The target is the abasic site processing protein from Bacillota.

Target sequence: MCSRYYIDLDMMEEISRVVQNIDGRIRLTQGDIRPTDVAPVIGQSEHRLELGMCRWGYPLSKGKNPVINARVETVMDKPSFQNGILYHRLLIPAGGFYEWNSLKEKSTFTRPDSSVLYMAGFCDWFENERRFVILTTTANNSMKKIHDRMPLILEREQITDWFDNNKMPVLLRQTPTLLNRQTEYEQQSLFS

Starting nanobody, numbered sequentially along the chain: QVQLVESGGALVQPGGSLRLSCAASGFPFGTLTTSWYRQAPGKEREWVAAIFIPLDNVSYEDSVKGRFTISRDDARNTVYLQMNSLKPEDTAVYYCARIYLIGNEFEKYWGQGTQVTVSS

Predicted complex (target, then binder):
Amino acid sequence: MCSRYYIDLDMMEEISRVVQNIDGRIRLTQGDIRPTDVAPVIGQSEHRLELGMCRWGYPLSKGKNPVINARVETVMDKPSFQNGILYHRLLIPAGGFYEWNSLKEKSTFTRPDSSVLYMAGFCDWFENERRFVILTTTANNSMKKIHDRMPLILEREQITDWFDNNKMPVLLRQTPTLLNRQTEYEQQSLFS
Amino acid sequence: QVQLVESGGALVQPGGSLRLSCAASGFPFGTLTTSWYRQAPGKEREWVAAIFIPLDNVSYEDSVKGRFTISRDDARNTVYLQMNSLKPEDTAVYYCARIYLIGNEFEKYWGQGTQVTVSS
């Protein structure tokens, strides 16, 4: 389950070539994004891709932690997620994300070429603010030894298709490309 | 125009079985999901089970997993919910719903419901 990712300022160069509009009020702070943080997200308005801000996590149960992920296998049917996946899809750009194995050892996942990761997700309105969740799918071979789920990650050429109602259902089926994994603990084993 | 009709609801004893049907008429191609929901008196409607056509993937709410099975008959444009080992807490009006993608538009349809009563 993806529960932490990071952004860096180098992402803005790539993102500026992807989106048509950037909200001039956005203040991108480099660093980790955790549940309940406000983070940059890519959405579509009037056929234009826009970078905006949105808080991570659906507040579905009073007094409980927010829901931060949705599984591709059930997202179309869960009442809480249906409006978002059908009408309010987002991409969540990241430099990389973190996952912990059963021994609580941290791994960092990035693209092999260090370009932006586009995690698929969606949002809805709660009270007077938007909230987003990140879609998850079955982990691929680069990740399955660490965790059995991974973010649904799209390639740059699929960004327009994610916002196309005719193409979105097919993208829910895809297995993400392999990721680069780094951890300090495996480096120790190589020296022994 | 799409219409969904549920059938098969009845009064049954605990431990019994029922099969619900969701038949569609006026059906265009483009079905994305067929889902079952239920609503007990005084409670909110809750999701029970679904089939997602593009992945040919079935899913169940935890309390019914292992007891309920969703299946389909494409020739009759019908989706079934086989309910086994019924319990008094399964008493509800059962609704089917479908989401279609027609052209570039999502369309959602609901049936009128069928009553399932498990006597205790």
């Amino acid at each position: 389950m993806c529960s932490r990712y990071y952004i860096d300022l180098d992402m803005m160069e790539e993102i500026s070539r992807v989106v048509q509009n950037i909200d001039g009020r956005i203040r991108l702070t480099q660093g980790d994004i955790r549940p309940t943080d406000v983070a940059p997200v890519i959405g579509q308005s009037e056929h234009r891709l826009e970078l905006g801000m949105c808080r991570w996590g659906y507040p579905l149960s009073k007094g409980k932690n927010p829901v931060i992920n949705a599984r591709v296998e059930t997202v179309m049917d869960k009442p809480s997620f249906q409006n978002g996946i059908l009408y309010h899809r987002l991409l969540i750009p990241a430099g990389g994300f973190y996952e912990w194995n059963s021994l609580k050892e941290k791994s960092t996942f990035t693209r092999p070429d260090s370009s932006v990761l586009y995690m698929a997700g969606f949002c809805d309105w709660f009270e007077n603010e938007r909230r987003f969740v990140i879609l998850t799918t079955t982990a691929n071979n680069s990740m399955k030894k660490i965790h059995d789920r991974m973010p649904l990650i799209l390639e740059r050429e699929q960004i327009t298709d994610w916002f196309d109602n005719n193409k979105m259902p097919v993208l829910l089926r895809q297995t993400p490309t392999l990721l680069n994994r780094q951890t300090e603990y495996e480096q120790q084993s190589l020296f022994s | 125009q799409v219409q969904l009709v549920e059938s098969g609801g009845a009064l049954v004893q605990p431990g019994g079985s029922l099969r619900l049907s969701c038949a569609a008429s006026g059906f265009p191609f483009g079905t994305l999901t067929t889902s079952w929901y239920r609503q007990a008196p005084g409670k909110e409607r809750e999701w029970v089970a679904a089939i997602f056509i593009p992945l040919d993937n079935v899913s169940y709410e935890d309390s019914v997993k292992g007891r309920f099975t969703i299946s389909r008959d494409d020739a009759r444009n019908t989706v079934y919910l086989q309910m086994n080992s019924l319990k008094p807490e399964d008493t509800a009006v059962y609704y089917c719903a479908r989401i279609y993608l027609i052209g570039n538009e999502f369309e959602k349809y609901w049936g009128q419901g069928t009553q399932v009563t498990v006597s205790s």

All structures and binding outcomes described here are computer predictions, not measurements.

The first step makes Phe52→Met + Ser59→Tyr in the binder's CDR2. Phe52 rests against target Met76 and Leu172, while Ser59 only grazes target Glu73 and Thr74. The pair is strongly disfavored by the calculation, and the starting design remains the running best. The variant cannot be placed reliably on the target, so there are no contacts to show which mutation is responsible.

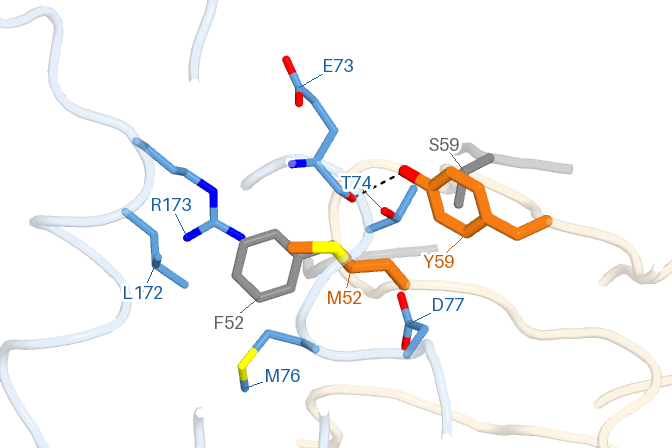
Phe52→Met + Ser59→Tyr near target Glu73, Thr74, Met76 and Leu172, with old side chains in gray, new ones in orange and target residues in blue. Here and below, any dashes link polar atoms that lie close in one sampled model; some don't hold up in repeat predictions, and the text doesn't count them.

Step 2 makes Asn104→Tyr + Phe106→Asn in CDR3. Asn104 hydrogen-bonds to target Asn166 and, through its backbone, to Asn165, while Phe106 lies among target Leu86, Tyr87, Asn165 and Met168. This variant comes out far behind in the prediction and is dropped. No dependable binding mode emerges. Replacing an aromatic ring with a small amide in a largely hydrophobic patch is a plausible cause, although the bulky Tyr104 may also contribute.

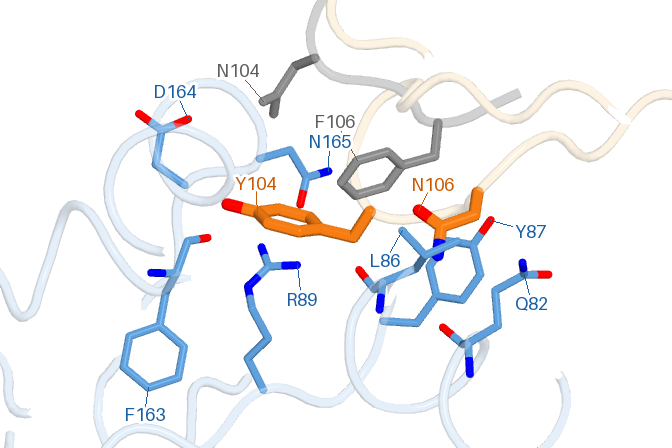
Asn104→Tyr + Phe106→Asn, overlaid on the earlier design's pose, with target Leu86, Tyr87 and Asn165.

Step 3 combines Thr33→Ser + Pro54→Leu. Thr33, in CDR1, sits against target Asp77, and Pro54, in CDR2, lightly brushes target Pro169 and Arg173. The combination is favored by the calculation and becomes the running best. Ser33 hydrogen-bonds to Asp77, and Leu54 makes fuller contact with Pro169 and Arg173. Elsewhere, binder Ser35 and Tyr37 lose their hydrogen bonds to Asp77, and binder Leu32 leaves Pro169. A well-placed hydroxyl and added nonpolar contact may together outweigh these losses, but their shares cannot be separated.

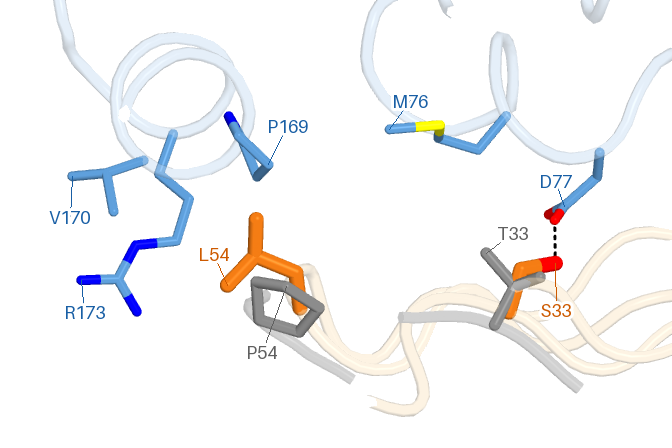
Thr33→Ser + Pro54→Leu with target Asp77, Pro169 and Arg173.

Step 4 introduces Leu55→Phe + Asn104→Gly. Leu55, in CDR2, touches target Val72, Glu73 and Arg173, and Asn104 hydrogen-bonds to target Asn165 and Asn166. The pair is expected to help, and both mutations are carried forward. Phe55 keeps the leucine's contacts and also reaches target Leu172, while Gly104 retains only the backbone bond to Asn165. Binder Phe52 trades Leu172 for contact and a backbone hydrogen bond with target Asp77, binder Leu54 picks up Leu172, and binder Asn57 loses its bond to Glu73. Broader coverage by the ring may explain the gain, though neither mutation is tested alone.

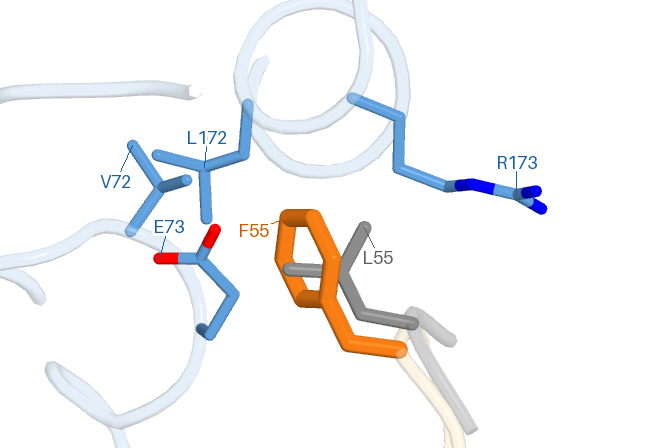
Leu55→Phe with target Val72, Glu73, Leu172 and Arg173.

Step 5 tries Ser33→Ala + Leu54→Ile. Ser33 donates a hydrogen bond to target Asp77, and Leu54 lies against target Pro169, Leu172 and Arg173. By the model, the variant is less likely to bind, and it is not kept. Ile54 touches the same residues as leucine, whereas Ala33 meets target Met76 and cannot bond to Asp77. The missing hydroxyl is a reasonable suspect, even though binder Trp47 and Ser59 gain hydrogen bonds to Asp77, but the altered branching at position 54 could matter too.

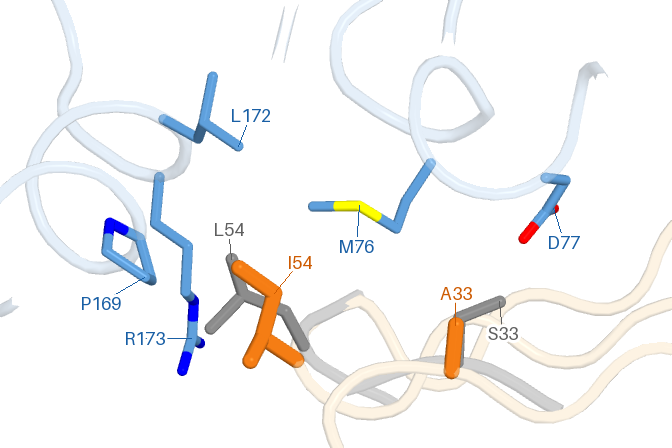
Ser33→Ala + Leu54→Ile with target Met76, Asp77, Pro169, Leu172 and Arg173.

Step 6 is the single mutation Phe52→Arg. In the running best, Phe52 contacts target Glu73, Met76 and Asp77, and its backbone hydrogen-bonds to Asp77. The mutation is predicted to be harmful and is set aside. Arg52 forms a salt bridge with Asp77, bonds to the Glu73 backbone and touches target Thr74, while binder Ile99 loses Met76. These contacts do not readily explain the result; confining a long, charged side chain may cost more than the salt bridge returns.

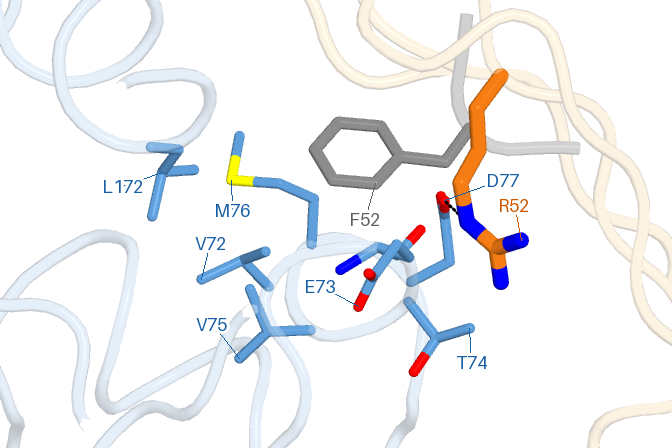
Phe52→Arg with target Glu73, Thr74, Met76 and Asp77.

Step 7 makes Phe55→Pro + Gly104→Leu. Phe55 covers target Val72, Glu73, Leu172 and Arg173, and the Gly104 backbone bonds to target Asn165. The calculation heavily disfavors the pair, leaving the running best unchanged. The modelled complex is too uncertain to interpret. Proline removes the aromatic surface and restricts CDR2, while leucine adds bulk and reduces flexibility in CDR3, so either could be at fault.

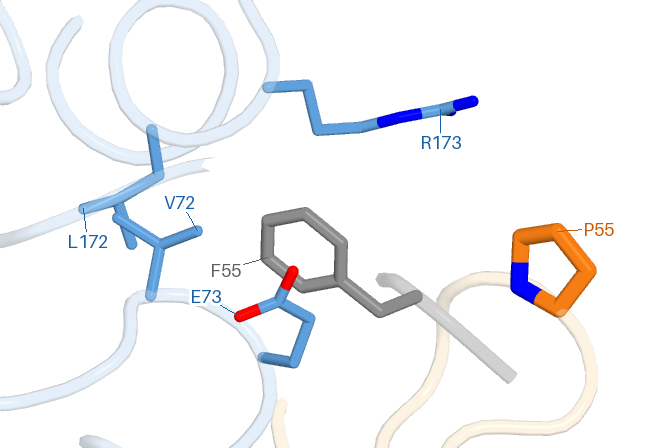
Phe55→Pro, overlaid on the earlier design's pose, with target Val72, Glu73, Leu172 and Arg173.

Step 8 changes adjacent CDR2 residues, Ala50→Asn + Ile51→Lys. Ala50 sits against target Asp77, which Ile51 scarcely reaches. The variant comes out about level in the prediction and is not adopted. Asn50 and binder Trp47 gain hydrogen bonds to Asp77 as binder Ser33 and Phe52 lose theirs, and Lys51 makes no lasting target contact. The aspartate appears to exchange partners with little net effect.

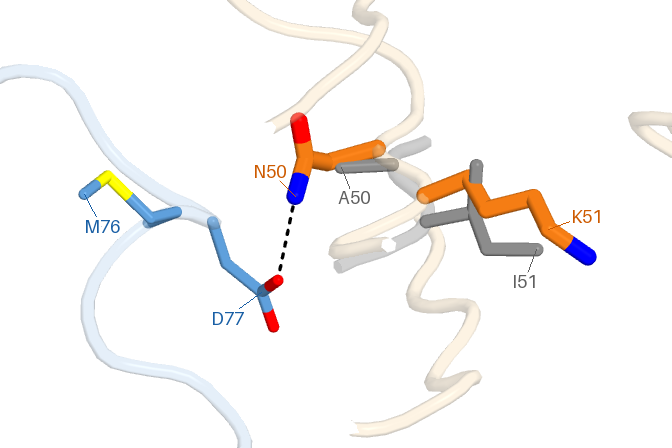
Ala50→Asn + Ile51→Lys with target Met76 and Asp77.

Step 9 pairs Phe52→Ile + Glu105→Lys. Phe52 touches target Glu73, Met76 and Asp77, whereas Glu105, in CDR3, only skims target Asn165. The pair is expected to hurt greatly and is discarded. Ile52 keeps only the Asp77 contact, without the backbone hydrogen bond, and Lys105 remains peripheral. A branched, nonpolar residue at position 52 may be a poor fit because it offers neither the ring's reach nor a polar group, although the charge reversal at 105 cannot be excluded.

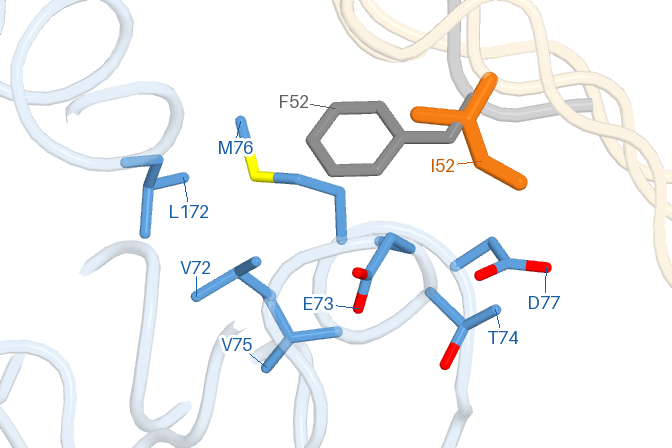
Phe52→Ile with target Glu73, Met76 and Asp77.

Step 10 makes Ser33→Asn + Ile99→Tyr. Ser33 bonds to target Asp77, and Ile99, in CDR3, nestles against target Met76, Gln82 and Leu86. The model finds this variant far less likely to bind, so the running best stands. It yields no trustworthy arrangement of the two proteins. Both replacements are larger than the originals, which suggests crowding at one or both sites.

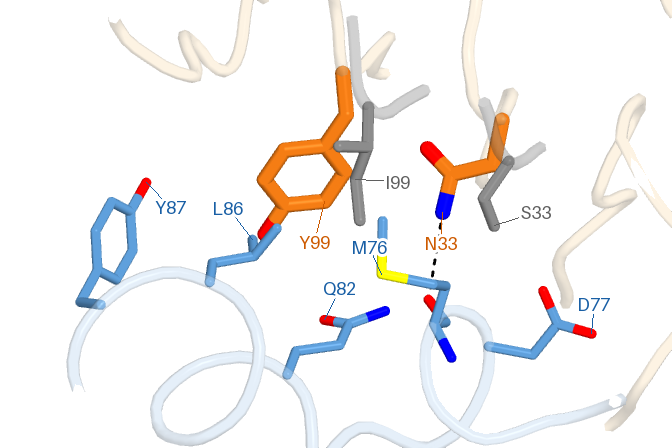
Ser33→Asn + Ile99→Tyr with target Met76, Asp77, Gln82 and Leu86.

Step 11 tests Ser33→Gly alone, at the serine that hydrogen-bonds to target Asp77. It comes out far behind in the prediction, and serine stays. Gly33 has no persistent contact with the target, and binder Phe52 also loses its backbone bond to Asp77, although binder Ser59 gains a bond there. This isolated change suggests that serine matters, probably through its hydroxyl and perhaps also because glycine loosens the backbone.

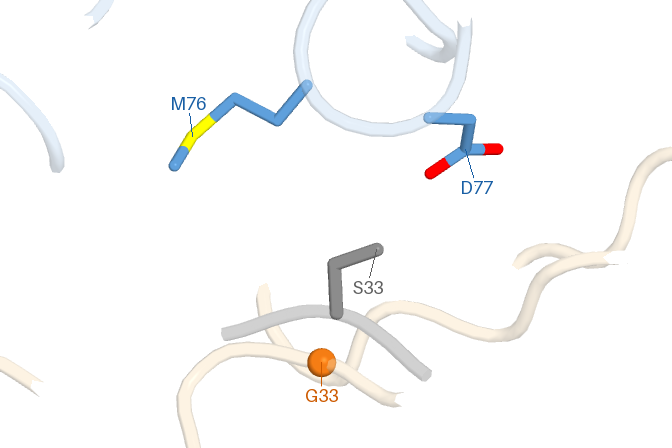
Ser33→Gly with target Met76 and Asp77.

Step 12 is Phe55→Lys, replacing the ring that lies across target Val72, Glu73, Leu172 and Arg173. The mutation is predicted to be very harmful and is not retained. The binder finds no well-defined position on the target. Lysine probably covers the valine and leucine less well than phenylalanine, and it would bring a positive charge near Arg173, despite the chance of pairing with Glu73.

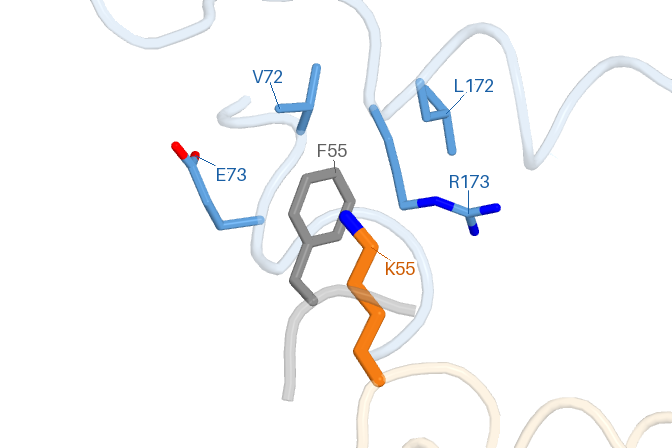
Phe55→Lys with target Val72, Glu73, Leu172 and Arg173.

Step 13 makes Ser33→Lys, exchanging the CDR1 hydroxyl that bonds to target Asp77 for an amine. The calculation strongly disfavors it, and Ser33 is kept. No reliable complex is obtained. Although lysine complements aspartate in charge, it is probably too long for a site where serine already reaches its partner.

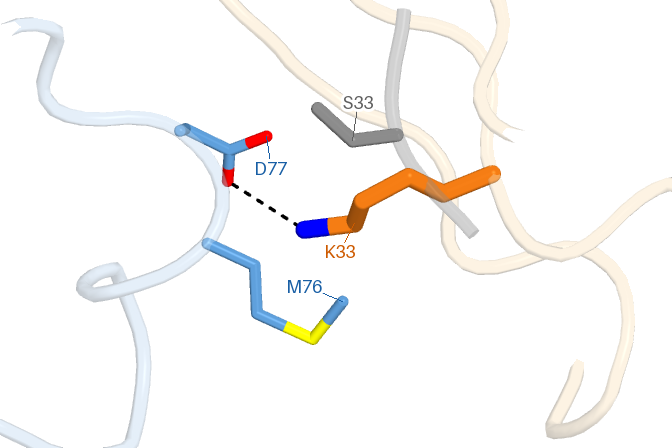
Ser33→Lys with target Met76 and Asp77.

Step 14 tries Phe52→Thr, where the phenylalanine contacts target Glu73, Met76 and Asp77. The change is predicted to be harmless but brings no clear gain, so it is not carried forward. Thr52 hydrogen-bonds to Asp77 and to the Glu73 backbone. Binder Leu32 takes over the Met76 contact from Ile99, and binder Lys108 meets target Gln82. The hydrogen bonds of a small, neutral side chain seem able to offset the loss of the ring.

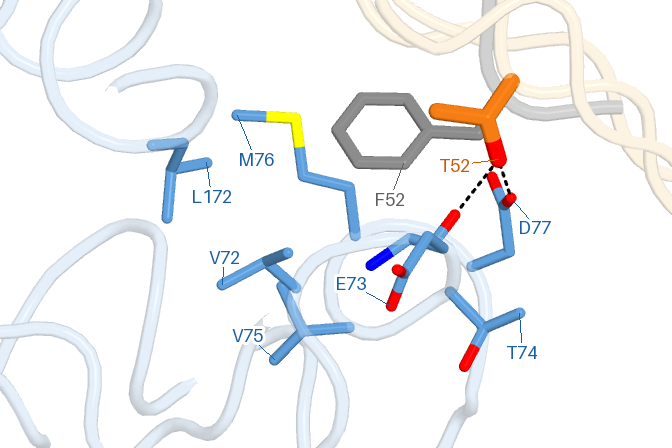
Phe52→Thr with target Glu73, Met76 and Asp77.

Step 15 is Ile51→Leu, at a CDR2 residue that has only marginal contact with target Asp77. By the model, the variant is much less likely to bind, and it is dropped. Leu51 is just as marginal, but binder Phe52 no longer rests on Asp77 and binder Ile99 leaves target Met76, while binder Trp47, Asn57 and Ser59 gain hydrogen bonds. The direct contacts do not explain so large an effect, which may reflect a shift in how CDR2 is supported.

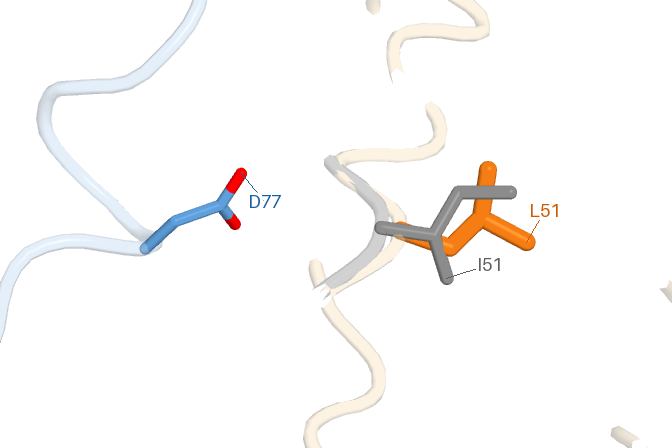
Ile51→Leu with target Asp77.

Step 16 makes Phe52→Asn. The ring lies against target Glu73, Met76 and Asp77, and the residue's backbone bonds to Asp77. This mutation comes out ahead in the prediction and joins the running best. Asn52 both touches and hydrogen-bonds to Asp77, while binder Ile99 loses Met76. A compact, neutral amide probably suits the carboxylate without the bulk and charge of arginine. Threonine also bonds there yet only matches phenylalanine, so the geometry of the donor likely matters.

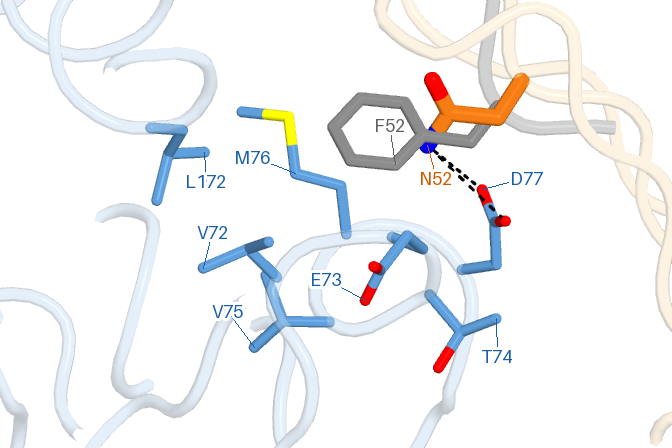
Phe52→Asn with target Glu73, Met76 and Asp77.

Step 17 introduces Leu54→Trp. Leu54 contacts target Pro169, Leu172 and Arg173, and its backbone hydrogen-bonds to Arg173. The mutation is expected to hurt, and leucine is retained. Trp54 preserves the interactions with Pro169 and Arg173 but touches target Val170 in place of Leu172. The indole may be too large to settle where leucine fits.

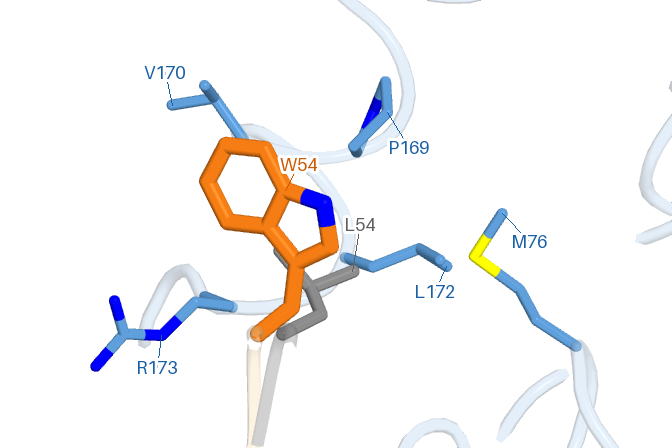
Leu54→Trp with target Pro169, Val170, Leu172 and Arg173.

Step 18 is Tyr100→Val, at a CDR3 residue with no consistent target contact. The calculation neither favors nor disfavors it, and the running best is unchanged. Val100 does not engage the target either, which probably explains the tolerance. Binder Tyr37 loses its contact with target Pro79 at no evident cost.

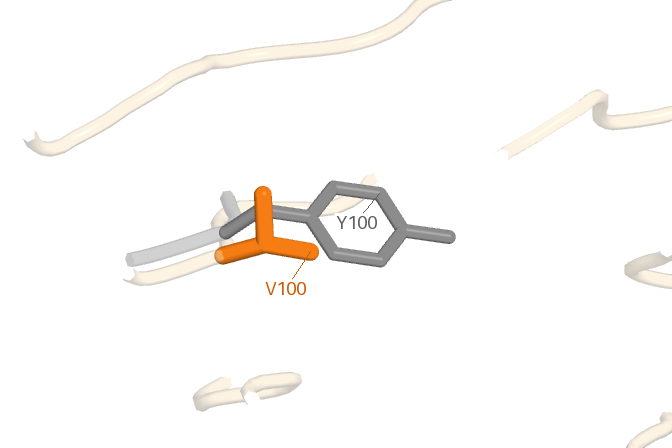
Tyr100→Val, with no target residue close enough to be drawn.

The overall best is the design from step 16, which carries Thr33→Ser + Phe52→Asn + Pro54→Leu + Leu55→Phe + Asn104→Gly. It comes out far ahead of the starting nanobody in the prediction, and its interface is modelled with confidence.

Final sequence: QVQLVESGGALVQPGGSLRLSCAASGFPFGTLSTSWYRQAPGKEREWVAAINILFDNVSYEDSVKGRFTISRDDARNTVYLQMNSLKPEDTAVYYCARIYLIGGEFEKYWGQGTQVTVSS

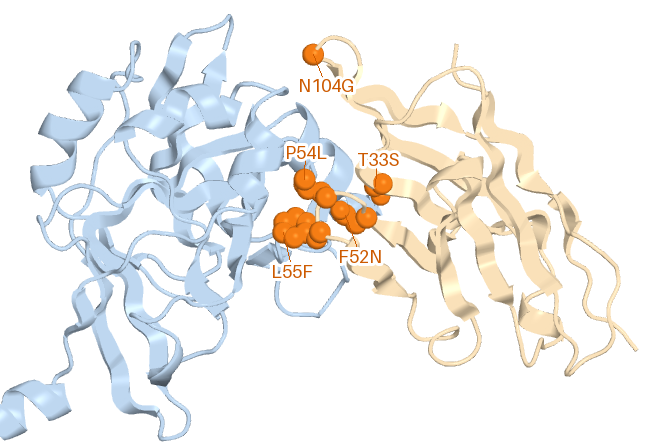
The whole final complex, with the target in pale blue, the binder in pale orange and the side chains that differ from the start as orange spheres.

The predictions favor a binder that meets target Asp77 with small, neutral hydrogen-bond donors, namely serine at position 33 and asparagine at 52. They also favor hydrophobic side chains in CDR2, with Leu54 against target Pro169, Leu172 and Arg173, and Phe55 extending that cover to Val72 and Glu73. In CDR3, the favored design places Ile99 against target Gln82 and Leu86, and the aromatic Phe106 among target Met76, Leu86, Tyr87 and Met168, while the Gly104 backbone bonds to target Asn165. These CDR3 positions are changed only in double mutants, so their individual importance is less certain. Binder framework residues Tyr37 and Trp47, which are never varied, add contact around target Pro79.

The predictions argue against lysine at binder positions 33 and 55 and arginine at 52, even with acidic target residues nearby. They also disfavor glycine at 33, tryptophan at 54 and leucine at 51, a seemingly conservative substitution at a position that hardly meets the target.